# Minibinder for the DUF523 domain-containing protein of *Methanocella* sp. CWC-04

Target sequence: MSSRLFSYLLENGVGIIQLPCPETTANGLIRWPMGRQQYDNTFYRKHCKEIMQPEIDLVEEFVSRHYQPVCFLAVEGSPNCGLSWGSHRTDRRGFEIIEVRELESACEVRSSGINVEILAEELRKRGIYIPFMEVPIKAPKDSDREASFFRELRHLLGDHRGDTVPLASGAAETS

Starting design, a 63-residue minibinder: MSREALAVVEELFARSGEGVYPNYQAIAFRPPPGAPQIVRFRYYVLTDDGVEEREEWVEEEAD

In silico complex, binder last:
């Protein structure tokens, strides 16, 4: 999925800025799987806010050079980087031993990820409006979910080609 | 078309989970006419000394 997405964008003349991973920069690569509740605290939210500032600075520089931000690519199912749903672990208690099987079966809840919430707020504070799209990284190759995502992306790319009205027009909305 | 950036995409994602961990979160940008297509890859490498963050910029001139 992700290599097809990146290749599709590149083949259509669209540039890509990969963002830092909020989980890896806080907890490392070798980390225990955690749900949204374990990340939802002031210290971690401050971490997300701090790591995104240089990235938003970069967005402002690209815009000042007349590059058009097409979209932000969120990651489905991530407690931090998901848009519409992510893993939740609401049943955690402080002293109980958590079986690996229970970690793998964490419940899925409709929610936006912690880092996505922070990024959206920080962009809004700077008056930057970018469409958010959720990448279906768990969708099987050639599935209907994958096809639907690329169909939406194509529509978005068509709206942002150089022959469209700038996003700051009277109908300026992020989509 | 960015042949260098496409080669990096192929290498990074082919080796994903084998000591190389590309990040999926990204922002897509369309260059203005005449400006280069710009790509910044950001990924993590697990080495004997721990986790290393890698950054690679690729520019491709407009056609």
């Amino acid at each position: 999925m992700s290599s097809r997405l990146f290749s599709y964008l590149l083949e259509n003349g669209v540039g890509i800025i990969q963002l830092p991973c909020p989980e890896t920069t806080a907890n490392g690569l070798i980390r225990w799987p955690m749900g949204r509740q374990q990340y939802d605290n002031t210290f971690y939210r401050k971490h997300c806010k701090e790591i995104m500032q240089p990235e938003i600075d970069l967005v402002e520089e690209f815009v000042s050079r007349h590059y058009q931000p097409v979209c932000f690519l969120a990651v489905e199912g991530s407690p931090n980087c998901g848009l519409s749903w992510g893993s939740h672990r609401t049943d955690r208690r402080g002293f109980e031993i958590i079986e690996v099987r229970e970690l793998e079966s964490a419940c899925e809840v409709r929610s936006s990820g912690i880092n996505v919430e922070i990024l959206a707020e920080e962009l809004r504070k700077r008056g930057i409006y970018i469409p958010f799209m959720e990448v279906p990284i768990k969708a099987p190759k050639d599935s209907d979910r994958e096809a639907s995502f690329f169909r939406e992306l194509r529509h978005l790319l068509g709206d942002h080609r150089g022959d469209t009205v700038p996003l700051a027009s009277g109908a300026a909305e992020t989509s | 078309m960015s042949r260098e950036a496409l080669a990096v995409v192929e290498e990074l994602f082919a080796r994903s989970g084998e000591g190389v961990y590309p990040n999926y979160q990204a922002i897509a940008f369309r260059p203005p006419p005449g400006a280069p297509q710009i790509v910044r890859f950001r990924y993590y490498v697990l080495t004997d000394d721990g986790v290393e963050e890698r950054e690679e910029w690729v520019e491709e001139e407009a056609d």

Nothing here is measured: the structures are modelled, and each effect comes from comparing the interface scores a structure prediction model gives to two designs.

## Q25M, A26S, A28V

The starting design is the first running best. Its Gln25 pairs backbone to backbone with the target's Leu19, packs against Leu19, Phe72 and Cys81, and hydrogen-bonds to Asn115. Binder Ala26 touches target Gln18 and pairs with Leu73; binder Ala28 pairs with target Val70 and Cys71.

Affinity for the target after Q25M, A26S and A28V: predicted to be about unchanged. A mutant replaces the running best only if it is predicted to be better, so the start stays.

Met25 loses the Asn115 bond but reaches target Ala74, Val116 and Phe132. Ser26 now touches Leu73, and Val28 adds contacts with Leu9 and Val14. The extra nonpolar contact possibly offsets the lost hydrogen bond.

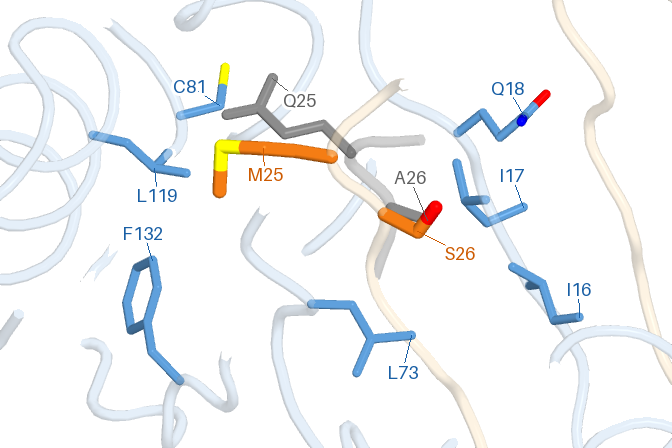
Q25M and A26S beside target residues Ile17, Gln18, Leu73, Cys81 and Phe132; the old side chain is gray, the new one orange and the target blue. Only one of the repeated predictions is pictured each time, with dashes for its possible hydrogen bonds; only those that persist from model to model count as bonds in the text.

## L6M, R40E, F41M

Binder Leu6 packs against target Ser7, Leu10 and Glu11. Binder Arg40, on strand 3, forms a salt bridge with target Glu55, lies against Ile17 and bonds through its side chain to the backbone of Gln18. Binder Phe41 has only marginal contact with Gln18.

Once L6M, R40E and F41M are in the sequence, affinity is predicted to be lower.

Met6 keeps Leu6's contacts and Met41 gains target Phe6. Glu40, however, sits close to target Glu55, and repulsion between the two negative charges is a likely cost.

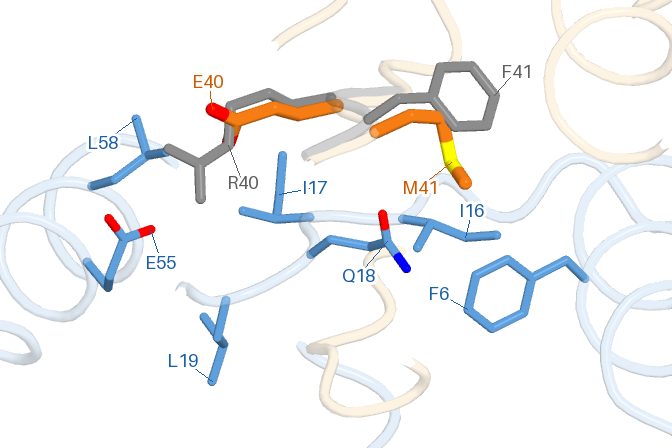
R40E and F41M with target residues Phe6, Ile17, Gln18, Glu55 and Leu58.

## M1Q, A28E, F29M

Binder Met1 packs on target Glu11, and Ala28 makes only backbone bonds, to Val70 and Cys71. Binder Phe29 is buried among target Ile17, Val59, Phe62, Tyr67 and Pro69.

Scored M1Q, A28E and F29M. Verdict: a predicted loss.

Gln1 has no steady contact with the target. Glu28 lies against target Leu9, Val14, Cys71 and Leu73, while Met29 gives up Ile17 and Val59 and picks up Gln68. A charge among nonpolar residues and a missing aromatic ring could each contribute; this mutant can't separate them.

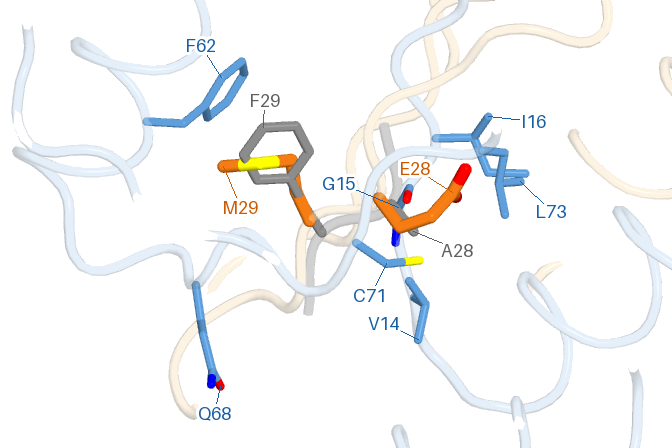
A28E and F29M with target residues Val14, Gly15, Phe62, Gln68, Cys71 and Leu73.

## F13T, Q25V, Y44M

Binder Phe13, on helix 1, packs against target Ser2, Ser3 and Phe6. Gln25 has the contacts described above. Binder Tyr44 touches target Cys21, Thr24 and Leu29, and its side chain bonds to the backbone of Cys21.

What the F13T, Q25V, Y44M variant does to binding, relative to the running best, is predicted to be essentially nothing.

Thr13 keeps only target Ser3, Met44 keeps only Thr24, and Val25 retains its packing but not the Asn115 bond. The contacts don't explain why these losses come so cheaply.

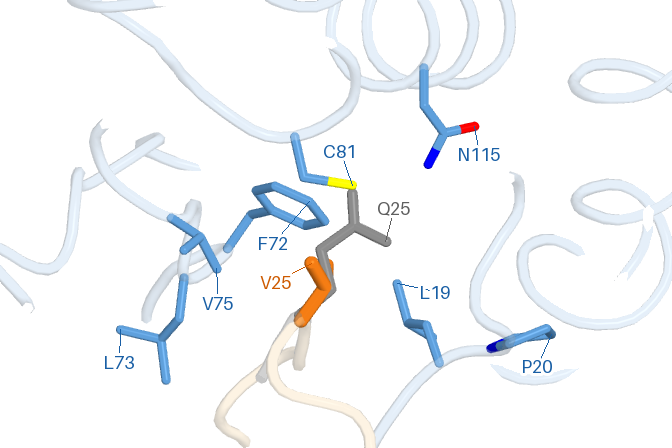
Q25V with target residues Leu19, Phe72, Cys81 and Asn115.

## L6V, R40M, Y44S

These edits shorten binder Leu6 and Tyr44 and remove the positive charge of Arg40, with its salt bridge to target Glu55.

The L6V, R40M, Y44S variant has been scored against the running best. Its binding is predicted to be about equivalent.

Val6 loses target Glu11, and Ser44 keeps only Leu29. Met40 still lies on target Ile17 and keeps the backbone pairing with Ile16 and Gln18, but loses the salt bridge. Small gains elsewhere, such as binder Val39 on target Leu10, may compensate.

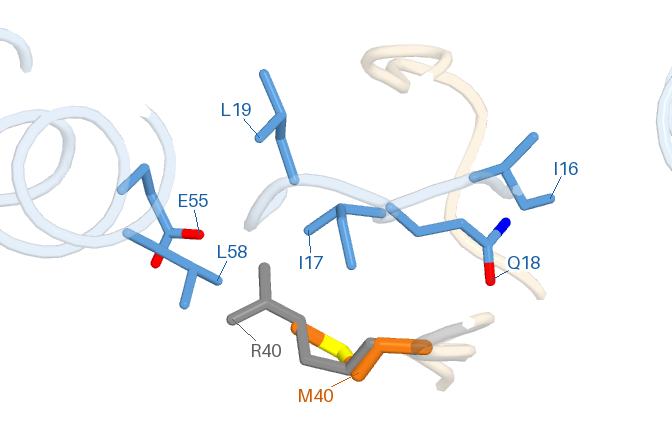
R40M with target residues Ile16, Ile17, Gln18, Glu55 and Leu58.

## F13Y, Y21F, Y24L

Binder Phe13 sits on target Ser2, Ser3 and Phe6. Binder Tyr21 packs on target Leu29, and binder Tyr24, in a loop, on target Ser2.

Affinity for the target after F13Y, Y21F and Y24L: predicted to be about unchanged.

Tyr13 keeps every contact of Phe13 and adds a hydrogen bond to target Gln18. Phe21 still packs on Leu29, and Leu24 adds Val75. The new contacts are few, which probably limits their effect.

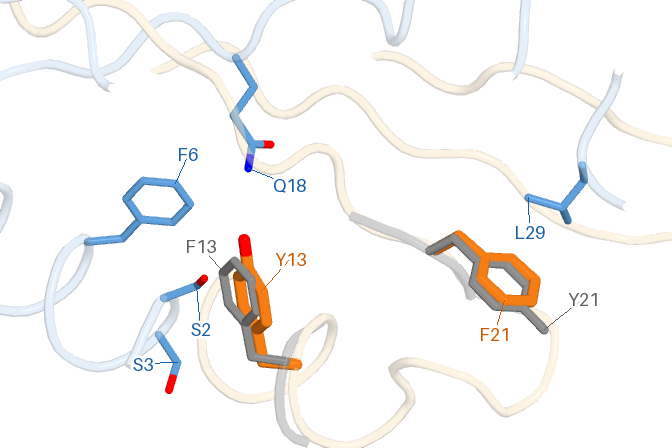
F13Y and Y21F with target residues Ser2, Ser3, Phe6, Gln18 and Leu29.

## Q25N, R40S, Y44F

All three binder residues have polar links to the target: Gln25 to Asn115, Arg40 to Glu55 and the Gln18 backbone, and Tyr44 to the Cys21 backbone.

Once Q25N, R40S and Y44F are in the sequence, affinity is predicted to be lower.

Those side-chain bonds all disappear. Asn25 also stops packing on target Leu19, and Phe44 loses Leu29. The lost polar links are a plausible cause, though no single edit can be blamed.

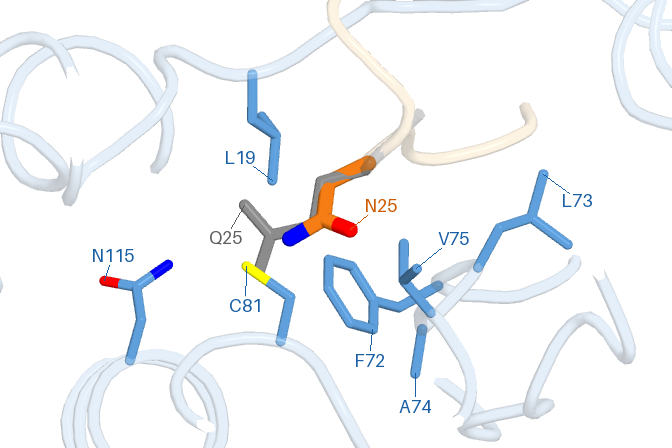
Q25N with target residues Leu19, Phe72, Cys81 and Asn115.

## Y24W, F41G

Binder Tyr24 packs on target Ser2. Binder Phe41 has little contact with the target.

Scored Y24W and F41G. Verdict: a predicted loss.

Trp24 reaches target Phe6, Val75, Val135 and Ile137, yet binder Leu6, Phe13 and Arg42 each lose a contact. Gly41 touches as little as Phe41 did. Glycine is flexible and may loosen the strand, so more contact at position 24 need not mean better binding.

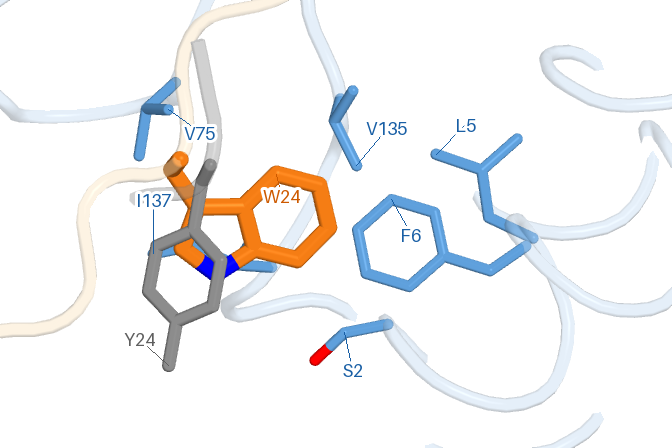
Y24W with target residues Ser2, Phe6, Val75, Val135 and Ile137.

## F29Y, F41L

Binder Phe29 fills the pocket of target Ile17, Val59, Phe62, Tyr67 and Pro69, while Phe41 lies at the margin.

What the F29Y, F41L variant does to binding, relative to the running best, is predicted to be essentially nothing.

Tyr29 keeps all of Phe29's contacts, and Leu41 remains marginal. Keeping an aromatic ring at position 29 probably preserves the packing.

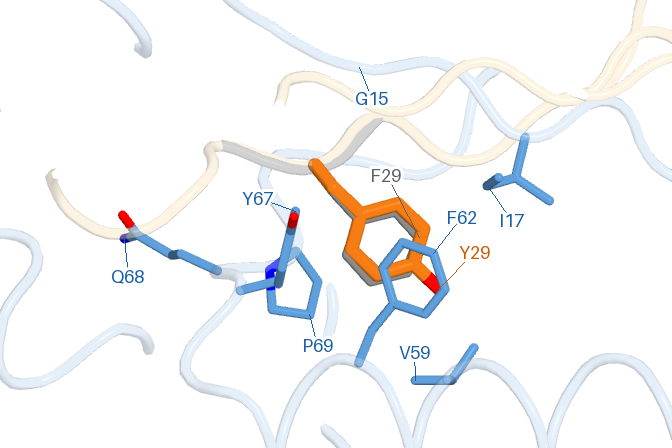
F29Y with target residues Ile17, Val59, Phe62, Tyr67 and Pro69.

## M1P, L6R, V9L

Binder Met1 packs on target Glu11, Leu6 on Ser7, Leu10 and Glu11, and Val9 on Ser3 and Phe6.

The M1P, L6R, V9L variant has been scored against the running best. Its binding is predicted to be about equivalent.

Pro1 hardly meets the target. Arg6 trades its packing for a salt bridge with target Glu11, and Leu9 exchanges Ser3 for Ser7 while keeping Phe6. The new charge pair may make up for the lost nonpolar contact.

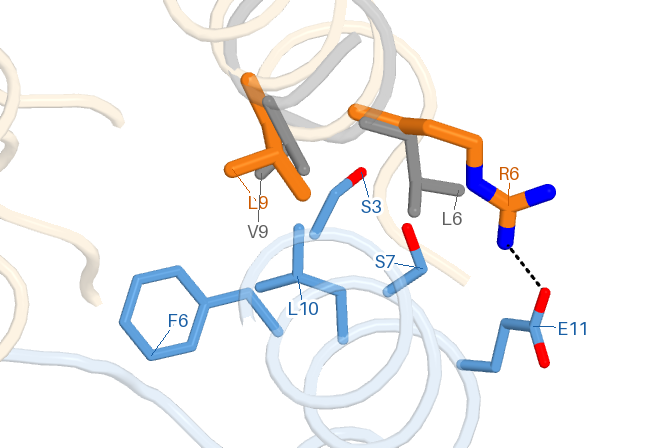
L6R and V9L with target residues Ser3, Phe6, Ser7, Leu10 and Glu11.

## V9L, R42H

Binder Val9 packs on target Ser3 and Phe6. Binder Arg42 packs on target Gln18 and Pro20, hydrogen-bonds to Gln18 through its backbone, and forms a salt bridge with Glu55.

Affinity for the target after V9L and R42H: predicted to be improved. Both edits join the running best.

Leu9 now packs on target Phe6, Ser7 and Leu10. His42 keeps the packing and the backbone bond but not the salt bridge. The larger nonpolar Leu9 likely suits Phe6 and Leu10, though the edits' shares are unknown.

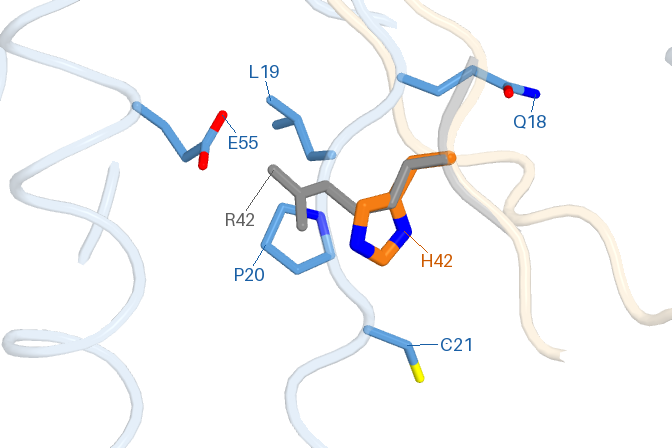
R42H with target residues Gln18, Leu19, Pro20, Cys21 and Glu55.

## Y21M, P36A, R40I

Binder Tyr21 packs on target Leu29, Pro36 bonds through its backbone to Tyr67, and Arg40 still pairs with Glu55.

Once Y21M, P36A and R40I are in the sequence, affinity is predicted to be lower.

Met21 adds target Cys21 and Thr24, Ala36 keeps its bond, and Ile40 adds Leu58. But the salt bridge is gone, and the binder's own Glu55 now lies near the target's Glu55. Unbalanced negative charge is a likely contributor.

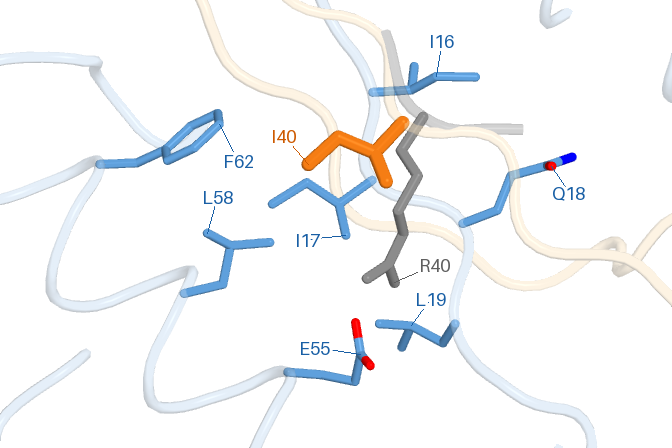
R40I with target residues Ile17, Gln18, Glu55, Leu58 and Phe62.

## Y21F, P32V, R40Y

Binder Pro32 packs on target His66 and Tyr67; Tyr21 and Arg40 are as in the previous mutant's parent.

Scored Y21F, P32V and R40Y. Verdict: a large predicted loss.

Phe21 keeps target Leu29, but Val32 loses Tyr67. Tyr40 hydrogen-bonds to target Glu55 and packs on Leu58, while the binder's Glu55 again approaches the target's. A neutral tyrosine probably balances that charge less well than arginine.

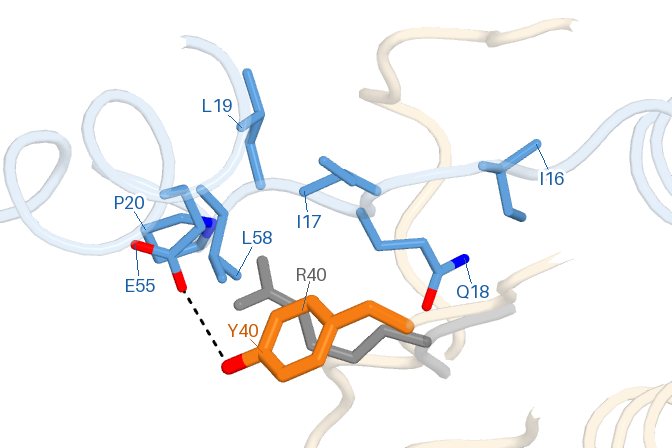
R40Y with target residues Ile17, Gln18, Pro20, Glu55 and Leu58.

## F13Y, N23E, Y24L

Binder Phe13 packs on target Ser2, Ser3 and Phe6, and Tyr24 on Ser2. Binder Asn23 packs on target Cys21, with a backbone bond to Gln18 and side-chain bonds to the backbone of Leu19 and Pro20.

What the F13Y, N23E, Y24L variant does to binding, relative to the running best, is predicted to be an improvement. All three edits are carried forward.

Tyr13 adds a bond to target Gln18, and Leu24 moves to Val75. Glu23 packs on Gln18, Leu19, Pro20 and Cys21, and its side chain bonds to the Cys21 backbone. That broader contact may help, but N23E is never tested alone.

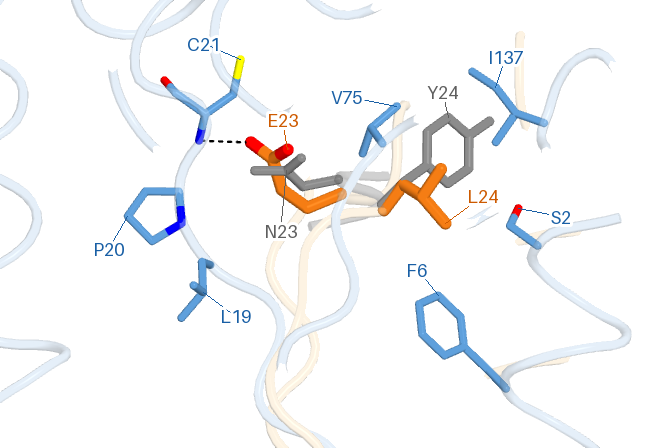
N23E and Y24L with target residues Ser2, Leu19, Pro20, Cys21 and Val75.

## E23L, P31W, F41Y

Binder Glu23 has the contacts just described, Pro31 packs on target Tyr67, and Phe41 is marginal.

The E23L, P31W, F41Y variant has been scored against the running best. Its binding is predicted to be worse.

Trp31 spreads over target Leu10, Gly13, Val14, Gly15 and Tyr67, and Tyr41 gains Ile16. Leu23 keeps Pro20 and Cys21 but loses the side-chain bond, which a nonpolar residue cannot make; this may outweigh the added packing.

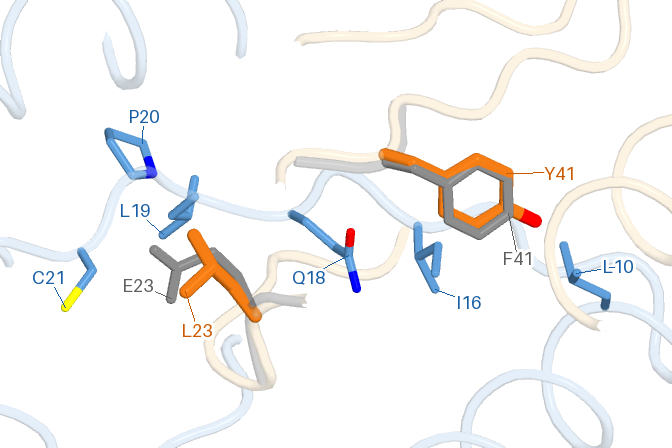
E23L and F41Y with target residues Ile16, Gln18, Leu19, Pro20 and Cys21.

## S2A, Q37L, E55I

Binder Ser2 packs on target Leu10. Binder Gln37 packs on target Gly13 and Val14, with side-chain bonds to the backbone of Leu10 and Val14. Binder Glu55 has no steady contact.

Affinity for the target after S2A, Q37L and E55I: predicted to be improved. All three join the running best.

Ala2 keeps target Leu10, and Ile55 still has no steady contact. Leu37 gives up the hydrogen bonds and packs on Gly13, Val14 and Gly15, a nonpolar match that may explain part of the effect.

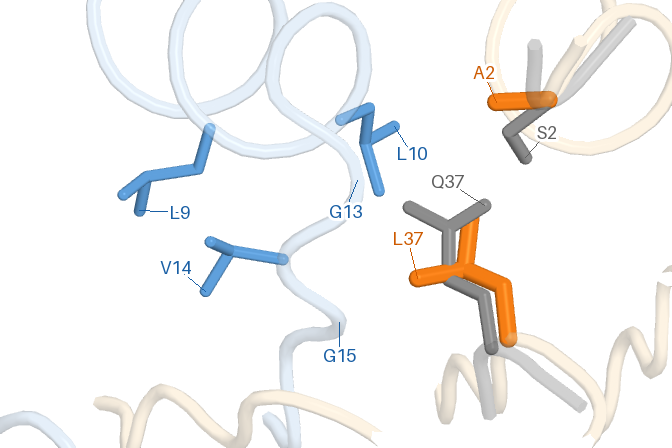
S2A and Q37L with target residues Leu10, Gly13, Val14 and Gly15.

## F29R, P31V, Y44R

Binder Phe29 still fills its pocket, Pro31 packs on target Tyr67, and Tyr44 on Thr24 and Leu29.

Once F29R, P31V and Y44R are in the sequence, affinity is predicted to be lower.

Val31 and Arg44 keep those contacts. Arg29 keeps target Ile17 and Phe62 but loses Val59, Tyr67 and Pro69. A charged side chain probably fits this largely nonpolar pocket poorly.

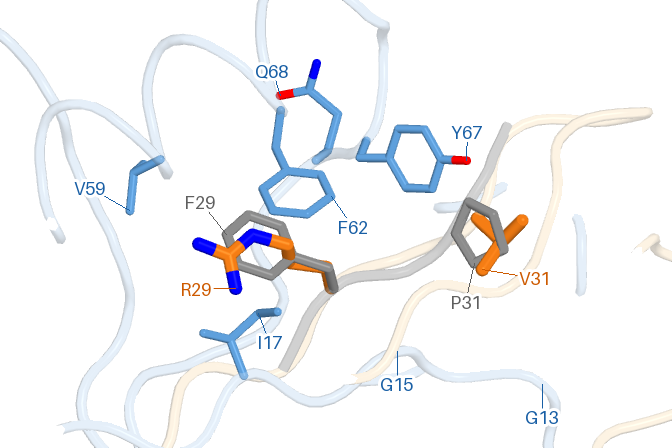
F29R and P31V with target residues Ile17, Val59, Phe62, Tyr67 and Gln68.

## Final design

The overall best carries S2A, V9L, F13Y, N23E, Y24L, Q37L, R42H and E55I, and is predicted to bind far better than the start.

Final sequence: MAREALAVLEELYARSGEGVYPELQAIAFRPPPGAPLIVRFHYYVLTDDGVEERIEWVEEEAD

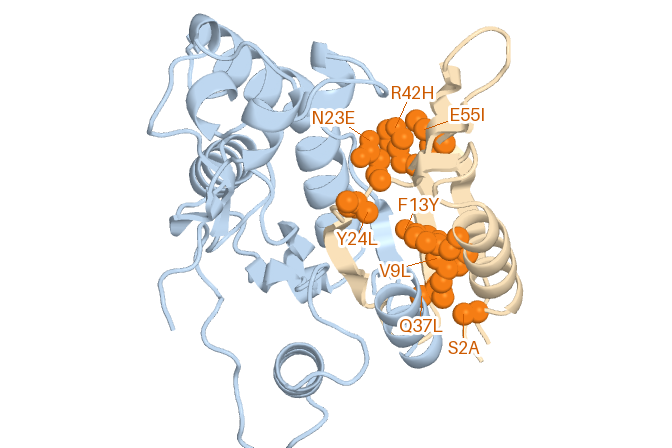
The whole final complex, target pale blue and binder pale orange, with side chains that differ from the start as orange spheres.

## What this target wants from a binder

The predictions favor an aromatic ring at binder position 29, against target Ile17, Val59, Phe62, Tyr67 and Pro69. Tyrosine is tolerated there, while methionine and arginine appear only in weaker mutants. Arginine at 40 is the safest partner for target Glu55: methionine passes in one combination, but glutamate, serine, isoleucine and tyrosine all occur in losing ones.

Leucine at 9 and 37 suits the nonpolar surface around target Phe6, Leu10 and Val14. Glutamate at 23 does well beside Leu19 to Cys21, where leucine appears in a losing mutant. Histidine at 42 and tyrosine at 13 belong to improved combinations, so their own shares stay open. Positions 6, 25 and 44 accept several changes.

The predictions advise against adding negative charge near target Glu55, putting charge into the pocket around position 29, or counting on bulk alone: both tryptophan edits add contacts, yet both sit in weaker mutants. Most edits were scored in groups, so these are leanings to test one at a time.